Designing a minibinder against a thioredoxin family protein

The surface this binder covers is a patch where a helix near the target's C terminus lies beside a strand, with loop residues at the margins. It offers nonpolar side chains, several charged groups and some exposed backbone. The target is a thioredoxin family protein from Gammaproteobacteria, possibly a single domain of it, and the binder is a helical protein of 84 residues. All structures here are computer models, and the binding effects are predicted from them rather than measured.

Target sequence: MLKIESAQALSDARNGASLILFGGEQCGVCHALKPKLQDMLSTEFPLVSGYYIDCHGRAAGTCAQERVFSLPVVQIWLEGKLFAEFSRVFSLGQVQAAIAHPYRLLFE

Starting binder sequence: NKKMDKKLLSKAKELREYIKEGKFSDAVASRILKKLKSSNSSDLTKTLKANAENIKKYPVGSAERMLKDIDLFIDFLEKKIASQ

A model of the two together, with the target as the first chain:
Amino acid sequence: MLKIESAQALSDARNGASLILFGGEQCGVCHALKPKLQDMLSTEFPLVSGYYIDCHGRAAGTCAQERVFSLPVVQIWLEGKLFAEFSRVFSLGQVQAAIAHPYRLLFE
Amino acid sequence: NKKMDKKLLSKAKELREYIKEGKFSDAVASRILKKLKSSNSSDLTKTLKANAENIKKYPVGSAERMLKDIDLFIDFLEKKIASQ
Repeated sequence: MLKIESAQALSDARNGASLILFGGEQCGVCHALKPKLQDMLSTEFPLVSGYYIDCHGRAAGTCAQERVFSLPVVQIWLEGKLFAEFSRVFSLGQVQAAIAHPYRLLFE
Repeated sequence: NKKMDKKLLSKAKELREYIKEGKFSDAVASRILKKLKSSNSSDLTKTLKANAENIKKYPVGSAERMLKDIDLFIDFLEKKIASQ
């Protein structure tokens, strides 16, 4: 996953097909989720780029501007639009399904 | 084959909901719909011709015209599946 460290980098990531993980250095759940999301994207959704933003680090202000106040948050962006958002409690399977449906319309 | 037609029907219904929700631009939605219809183009052309006047009321490329067009495609697929 590519690290996002600024509001501009976040805006750029949202222009393409992307999964954006809002996490934090002190978030154990986020650290466990990150490699699972990367594996899912690389094996099932190669046209979706994976990004990570550390809301406990330099990007804390960016996360606040996006109104991300609890972690983890996963956003799915396709064709410049927010397709799905998951926060706090969700499964990898829910994220997978939210990508798979529009992915097969766009790219299959 | 019936399995392929059921897959197309599922995709068409999903696209319809995404169009209603504004999840795709009109250009992107039009491109997806055109691709879905290409696998049935000969039989579908007859259905479209029969309904041409009702669709022409709406601007080309508008979300409303696309929704009418996708409803015709869904109806076509449902009838085709039922006949198999």

In the starting model, the binder's first helix brings Lys11 against target Arg104 and Leu105, Glu14 against His101 and Arg104, and Tyr18 against Phe83, Pro102 and Leu105. In the following loop, Gly22 and Lys23 hydrogen-bond to the target strand at Lys81 and Phe83, while Phe24 rests on Phe83 and Leu106. From the second helix, Val28 meets target Glu79, Ile32 meets Leu105, and Lys35 bonds to the backbone of Leu105 and Glu108. Each trial mutates the best design so far, called the reference, and is compared with it.

Trial 1 is S10D, and one would expect this variant to bind more tightly than the starting design. Binder Ser10, in the first helix, only grazes target Arg104, and the aspartate makes no lasting contact at all. A negative charge near that arginine might help at a distance, but the contacts do not explain the gain. S10D is carried forward.

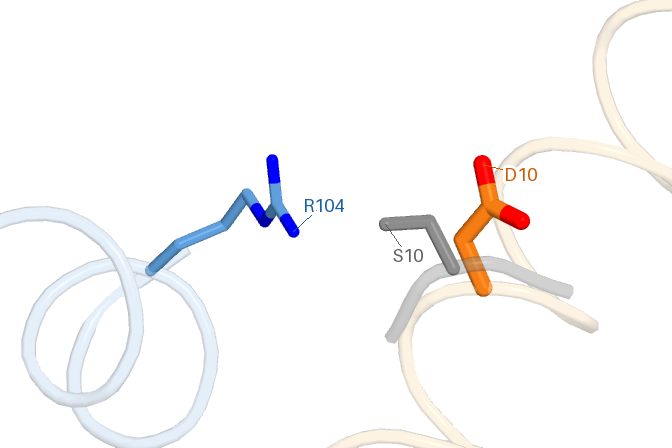
S10D near target Arg104, with the old side chain in gray, the new one in orange and target residues in blue. Each close-up shows one of several predicted models, with close polar atoms joined by dashes; a bond that most other predictions lack is treated as absent in the text.

In trial 2, it seems from the model that Y18E/F24I/I32A binds far less strongly than the reference. Binder Tyr18, Phe24 and Ile32 together cover target Phe83, Pro102, Leu105 and Leu106, and the variant cannot be placed reliably. Losing two rings, trimming the isoleucine and putting a charge against a nonpolar surface could each be costly, and this trial cannot separate them. The reference stays.

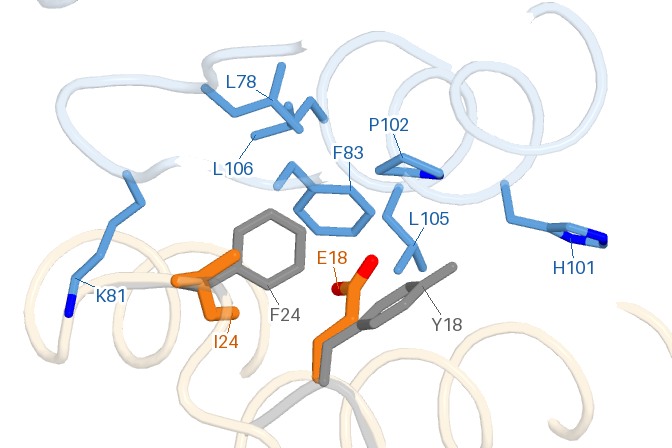
F24I and Y18E, overlaid on the earlier pose, with target Phe83, Pro102, Leu105 and Leu106.

Trial 3 makes E14D/Y18F, and predicted binding is stronger. Binder Asp14, though shorter than glutamate, keeps both the hydrogen bond to target His101 and the salt bridge with Arg104. Phe18 retains the tyrosine's packing on Phe83, Pro102 and Leu105, and adds His101. A less flexible acid and a ring with no hydroxyl to bury are both plausible advantages, so the credit belongs to the pair. Both mutations enter the reference.

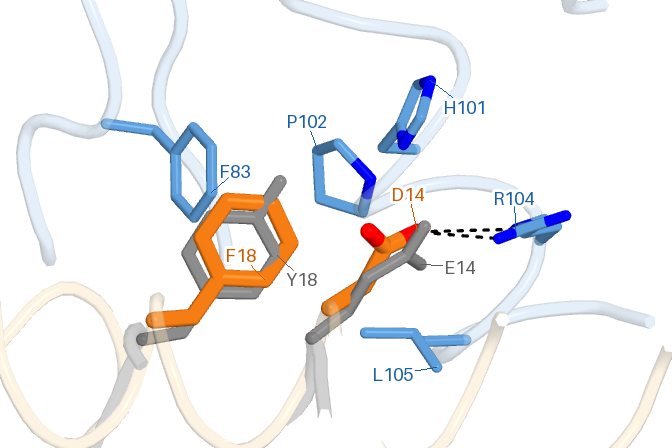
Y18F and E14D with target Phe83, His101, Pro102, Arg104 and Leu105.

In trial 4, the computed effect of F18T is severely detrimental. Binder Phe18 spans the target's strand and helix, from Phe83 to Leu105, and with threonine there the model finds no convincing arrangement. A small, partly polar side chain probably cannot fill that space, and its branching also suits a helix poorly. As a lone mutation, this is direct evidence that position 18 matters. Phe18 is kept.

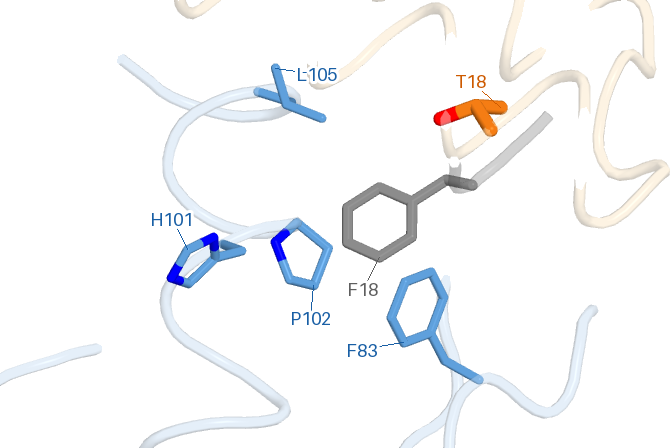
F18T, overlaid on the earlier pose, with target Phe83, His101, Pro102 and Leu105.

Trial 5 is K23N, which one would expect to bind far more weakly than the reference. Lys23, in the binder's loop, lies along target Phe83 and hydrogen-bonds to its backbone, whereas the asparagine variant has no dependable pose. Asparagine can donate hydrogen bonds too, but it may lack the reach and charge needed here. Lys23 stays.

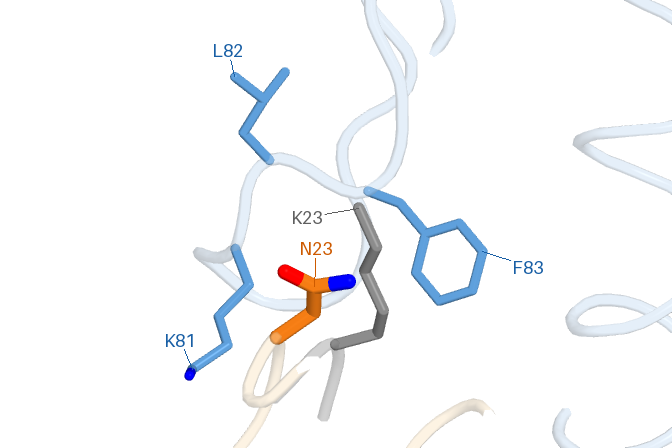
K23N, overlaid on the earlier pose, with target Lys81, Leu82 and Phe83.

In trial 6, G22K/F24M/K35V is modelled as binding much less strongly than the reference. Binder Gly22 bonds through its backbone to target Lys81, Phe24 packs against Phe83, Pro102 and Leu106, and Lys35 bonds to the backbone of Leu105. The variant yields no trustworthy complex. Glycine allows turns that other residues resist, methionine lacks a flat ring, and valine's side chain cannot hydrogen-bond, so any of the three could be responsible. None is kept.

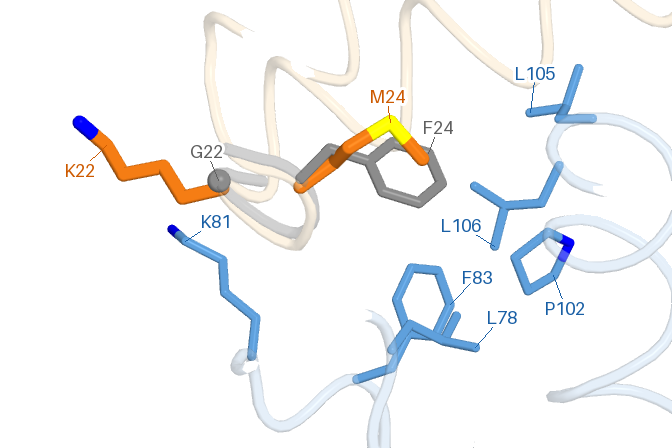
F24M and G22K, overlaid on the earlier pose, with target Lys81, Phe83, Pro102 and Leu106.

Trial 7 makes D10G/D14L/S25E, and modelled binding is far weaker. Binder Asp10 and Ser25 only brush target Arg104 and Lys81, respectively, while Asp14 engages both His101 and Arg104. How the variant would sit is uncertain. Leucine cannot reproduce the polar bonds of Asp14, making it a natural suspect, although glycine could also loosen the first helix. The reference is unchanged.

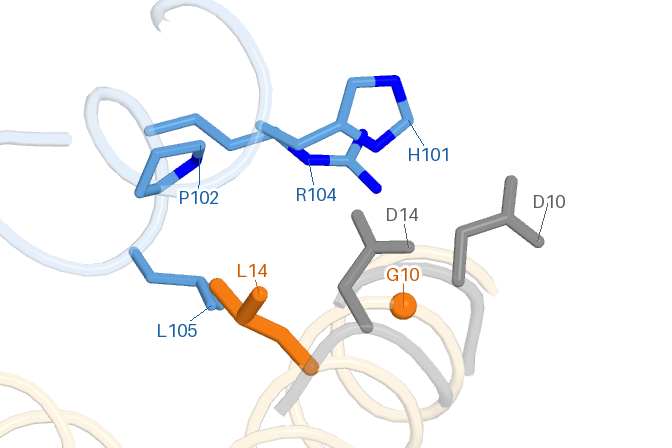
D14L and D10G, overlaid on the earlier pose, with target His101 and Arg104.

In trial 8, the predicted effect of Y58K is about neutral. Position 58 lies in a binder loop, and neither tyrosine nor lysine has a steady contact with the target. That probably explains why so large a change in chemistry matters so little. The reference keeps Tyr58.

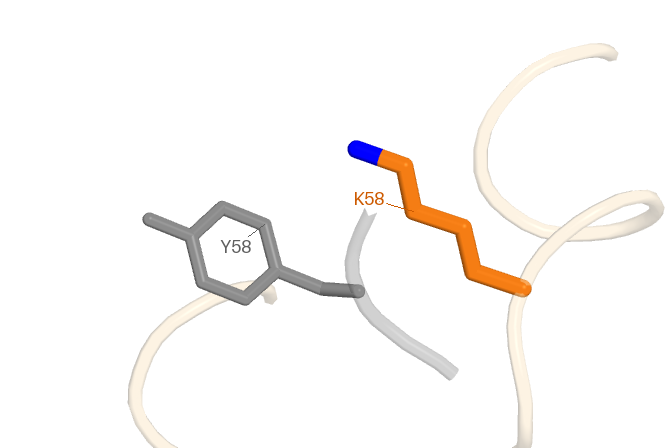
Y58K, with the old binder overlaid on the new pose and no target residue near enough to draw.

Trial 9 is K11M/E53L/D69E, and one would expect it to bind more tightly than the reference. Binder Met11 packs against target Arg104 and Leu105 as the lysine did, but without holding a positive charge beside the arginine. Positions 53 and 69, in the third and fourth helices, make no regular contact before or after. Elsewhere, binder Lys23 moves its hydrogen bond from the backbone of Phe83 to that of Leu82, Phe24 gains contact with target Glu79, and binder Arg31 loses a salt bridge to Glu79. Methionine offers an appealing explanation, but it is not tested alone. All three mutations are carried forward.

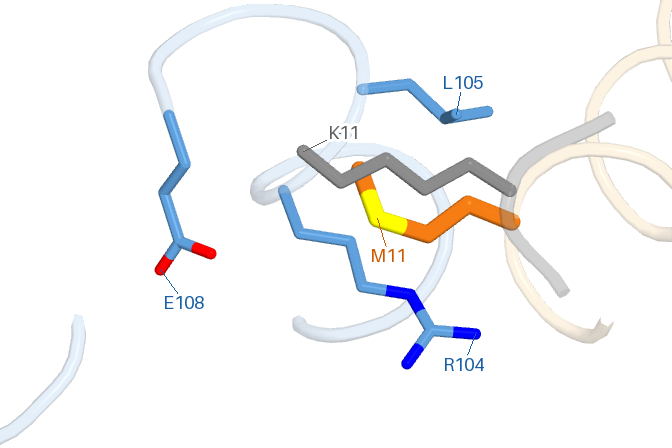
K11M with target Arg104, Leu105 and Glu108.

In trial 10, it seems from the prediction that V28L/K35Q binds far less strongly than the reference. In the binder's second helix, Val28 lightly touches target Glu79 and Leu106, while Lys35 bonds to the backbone of Leu105 and Glu108. The model cannot settle on a placement for the variant. Carbonyls at the end of a helix often welcome a positive group, which glutamine lacks, though the larger leucine might also crowd the interface. Both mutations are dropped.

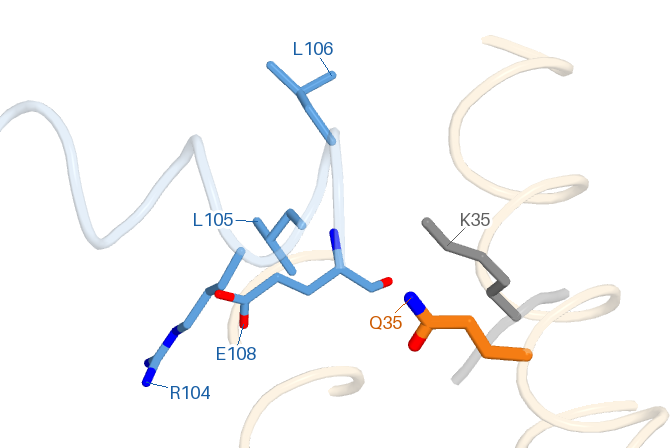
K35Q, overlaid on the earlier pose, with target Leu105, Leu106 and Glu108.

Trial 11 makes G22E/K23L/F24L, and predicted binding is much weaker. These binder loop residues supply hydrogen bonds to target Lys81 and Leu82, along with packing on Glu79, Phe83, Leu105 and Leu106. No reliable complex emerges after the change. The leucines remain able to pack, but the loop loses its flexible glycine, its amine and its ring together, so the cause cannot be narrowed down. The existing loop is retained.

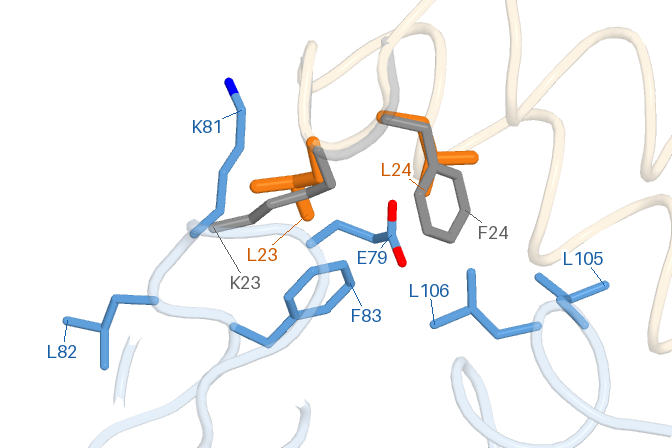
F24L and K23L, overlaid on the earlier pose, with target Glu79, Leu82, Phe83, Leu105 and Leu106.

In trial 12, the modelled effect of D14Y/F18W is strongly detrimental. Binder Asp14 and Phe18 sit a helical turn apart and both touch target His101, and the variant's position on the target is unresolved. Tyrosine cannot form the salt bridge with Arg104, and tryptophan may be too large for a space that accepts phenylalanine or tyrosine. Neither mutation is adopted.

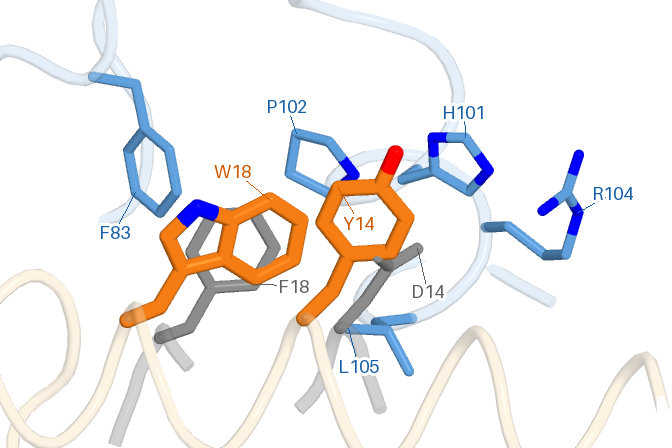
F18W and D14Y with target Phe83, His101, Pro102, Arg104 and Leu105.

Trial 13 is K23Q, which one would expect to bind far more weakly than the reference. Binder Gln23 still packs on target Phe83, but bonds to the backbone of Phe83 instead of Leu82, and Phe24 loses its contact with Glu79. Earlier references have a similar pattern with lysine, so these contacts hardly account for so large a drop. The missing positive charge may be the difference. Lys23 remains.

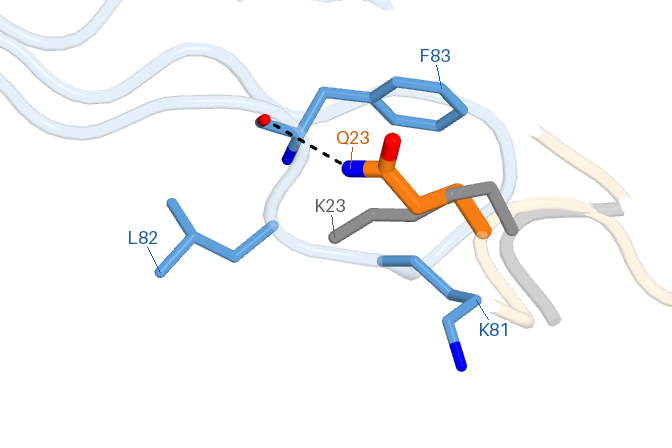
K23Q with target Lys81, Leu82 and Phe83.

In trial 14, L15Y is predicted to bind less strongly than the reference. Both side chains pack against target Leu105 from the binder's first helix. With tyrosine, binder Leu36 also reaches Leu105, while Phe24 loses contact with Glu79. The larger ring may disturb the fit of its neighbors, although the contacts give no clear reason. Leu15 is kept.

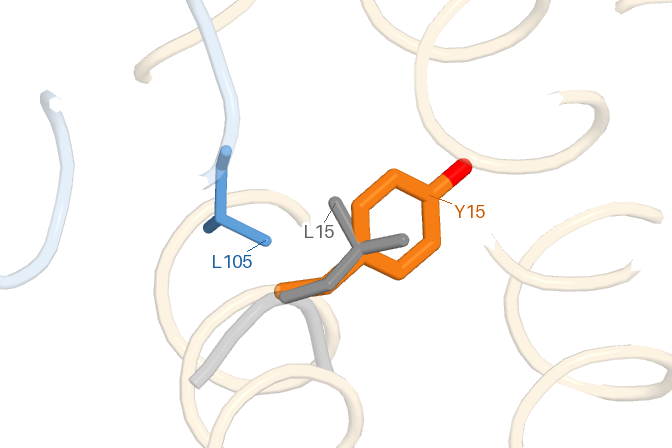
L15Y with target Leu105.

Trial 15 makes K23R, and computed binding is far weaker. Where binder Lys23 bonds to the backbone of target Leu82 and packs on Phe83, arginine only skims Lys81 and Phe83, and the binder shifts on the target. Positive charge alone is therefore not enough in these models. Taken with asparagine and glutamine, this suggests that the site suits lysine's particular combination of a slender chain and a compact charged tip. The reference stays.

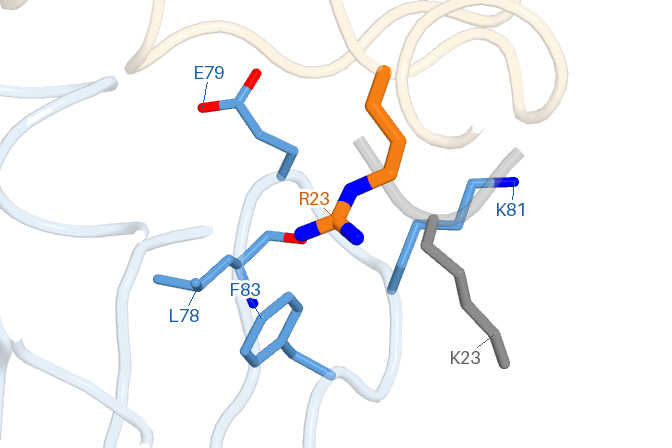
K23R, with the old binder overlaid on the new pose, beside target Leu78, Glu79, Lys81 and Phe83.

In trial 16, the predicted effect of F18V/K23E/K35L is highly detrimental. The binder gives up the ring that spans target Phe83 and Leu105, plus both lysines that bond to the target backbone, and it has no credible pose. Valine is much smaller than phenylalanine, and neither glutamate nor leucine offers a side-chain donor to a carbonyl. Their separate costs are unknown, and all three are discarded.

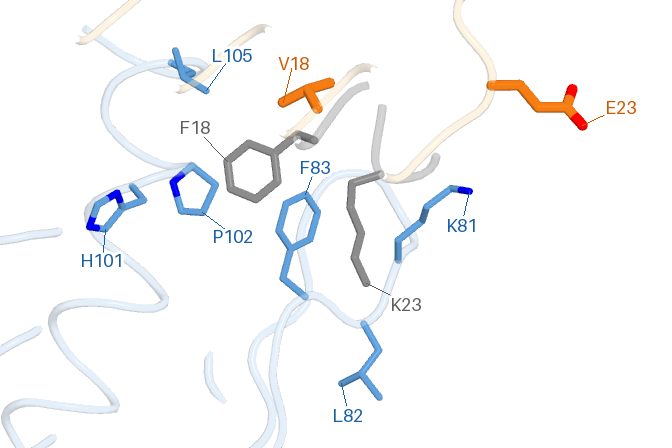
F18V and K23E, overlaid on the earlier pose, with target Leu82, Phe83, His101, Pro102 and Leu105.

Trial 17 is F18E/K23E/N40S, and one would expect it to bind much more weakly than the reference. Binder Asn40 is a loop residue with no stable target contact, whereas Phe18 and Lys23 both lie against target Phe83. The variant again cannot be positioned with confidence. The two glutamates are the likelier cause, since those positions are also sensitive when mutated singly. The reference is unchanged.

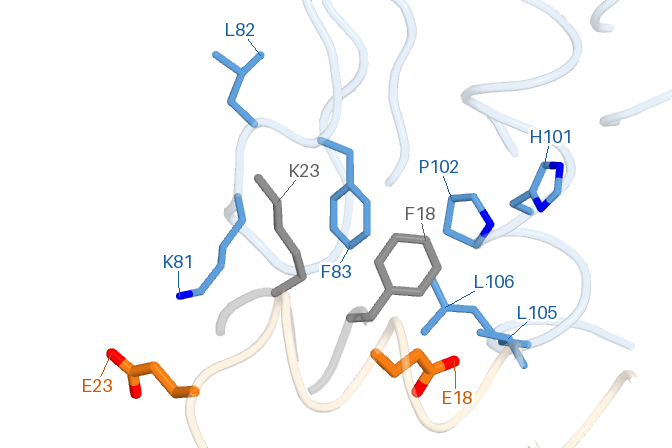
F18E and K23E, overlaid on the earlier pose, with target Leu82, Phe83, Pro102 and Leu105.

In trial 18, it seems that K7E/M11I, as modelled, binds far less strongly than the reference. In the binder's first helix, Lys7 makes slight contact with target Glu108, and Met11 lies against Arg104 and Leu105. The model gives no secure placement for the variant. Glutamate could repel Glu108, and branched isoleucine may fit poorly where the unbranched lysine and methionine both sit. Neither is kept.

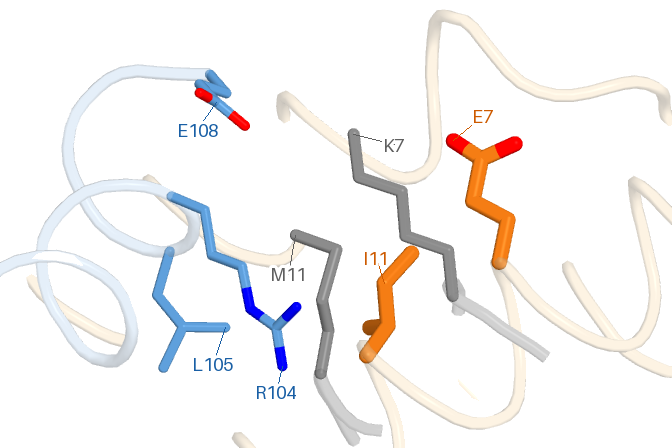
M11I and K7E, overlaid on the earlier pose, with target Arg104, Leu105 and Glu108.

The best design overall is the one from trial 9, carrying S10D/K11M/E14D/Y18F/E53L/D69E. It is predicted to bind far more strongly than the starting design, and its interface is modelled with confidence.

Final binder sequence: NKKMDKKLLDMAKDLREFIKEGKFSDAVASRILKKLKSSNSSDLTKTLKANALNIKKYPVGSAERMLKEIDLFIDFLEKKIASQ

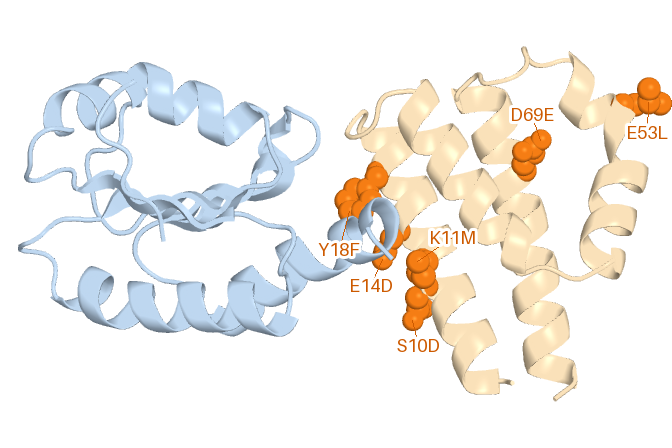
The final complex, with the target in pale blue, the binder in pale orange and side chains that differ from the start as orange spheres.

For this target, the predictions favor nonpolar packing over Phe83, Pro102, Leu105 and Leu106, bordered by well-placed polar bonds. The clearest preferences are phenylalanine at binder position 18, bridging the target's strand and helix, and lysine at 23, reaching the strand's backbone. Leucine is also preferred to tyrosine at 15. With less certainty, because the evidence comes from combined mutations, the models favor a short acid at 14 for target His101 and Arg104, methionine at 11, glycine at 22, phenylalanine at 24, isoleucine at 32, and lysine at 35 for the backbone of target Leu105 and Glu108. Aspartate at 10 is predicted to help despite having no firm contact. The changes to avoid are shrinking the ring at 18 and replacing Lys23, even with arginine, while variants that remove the acid at 14 or put a charge or a larger ring at 18 also fare poorly in the models.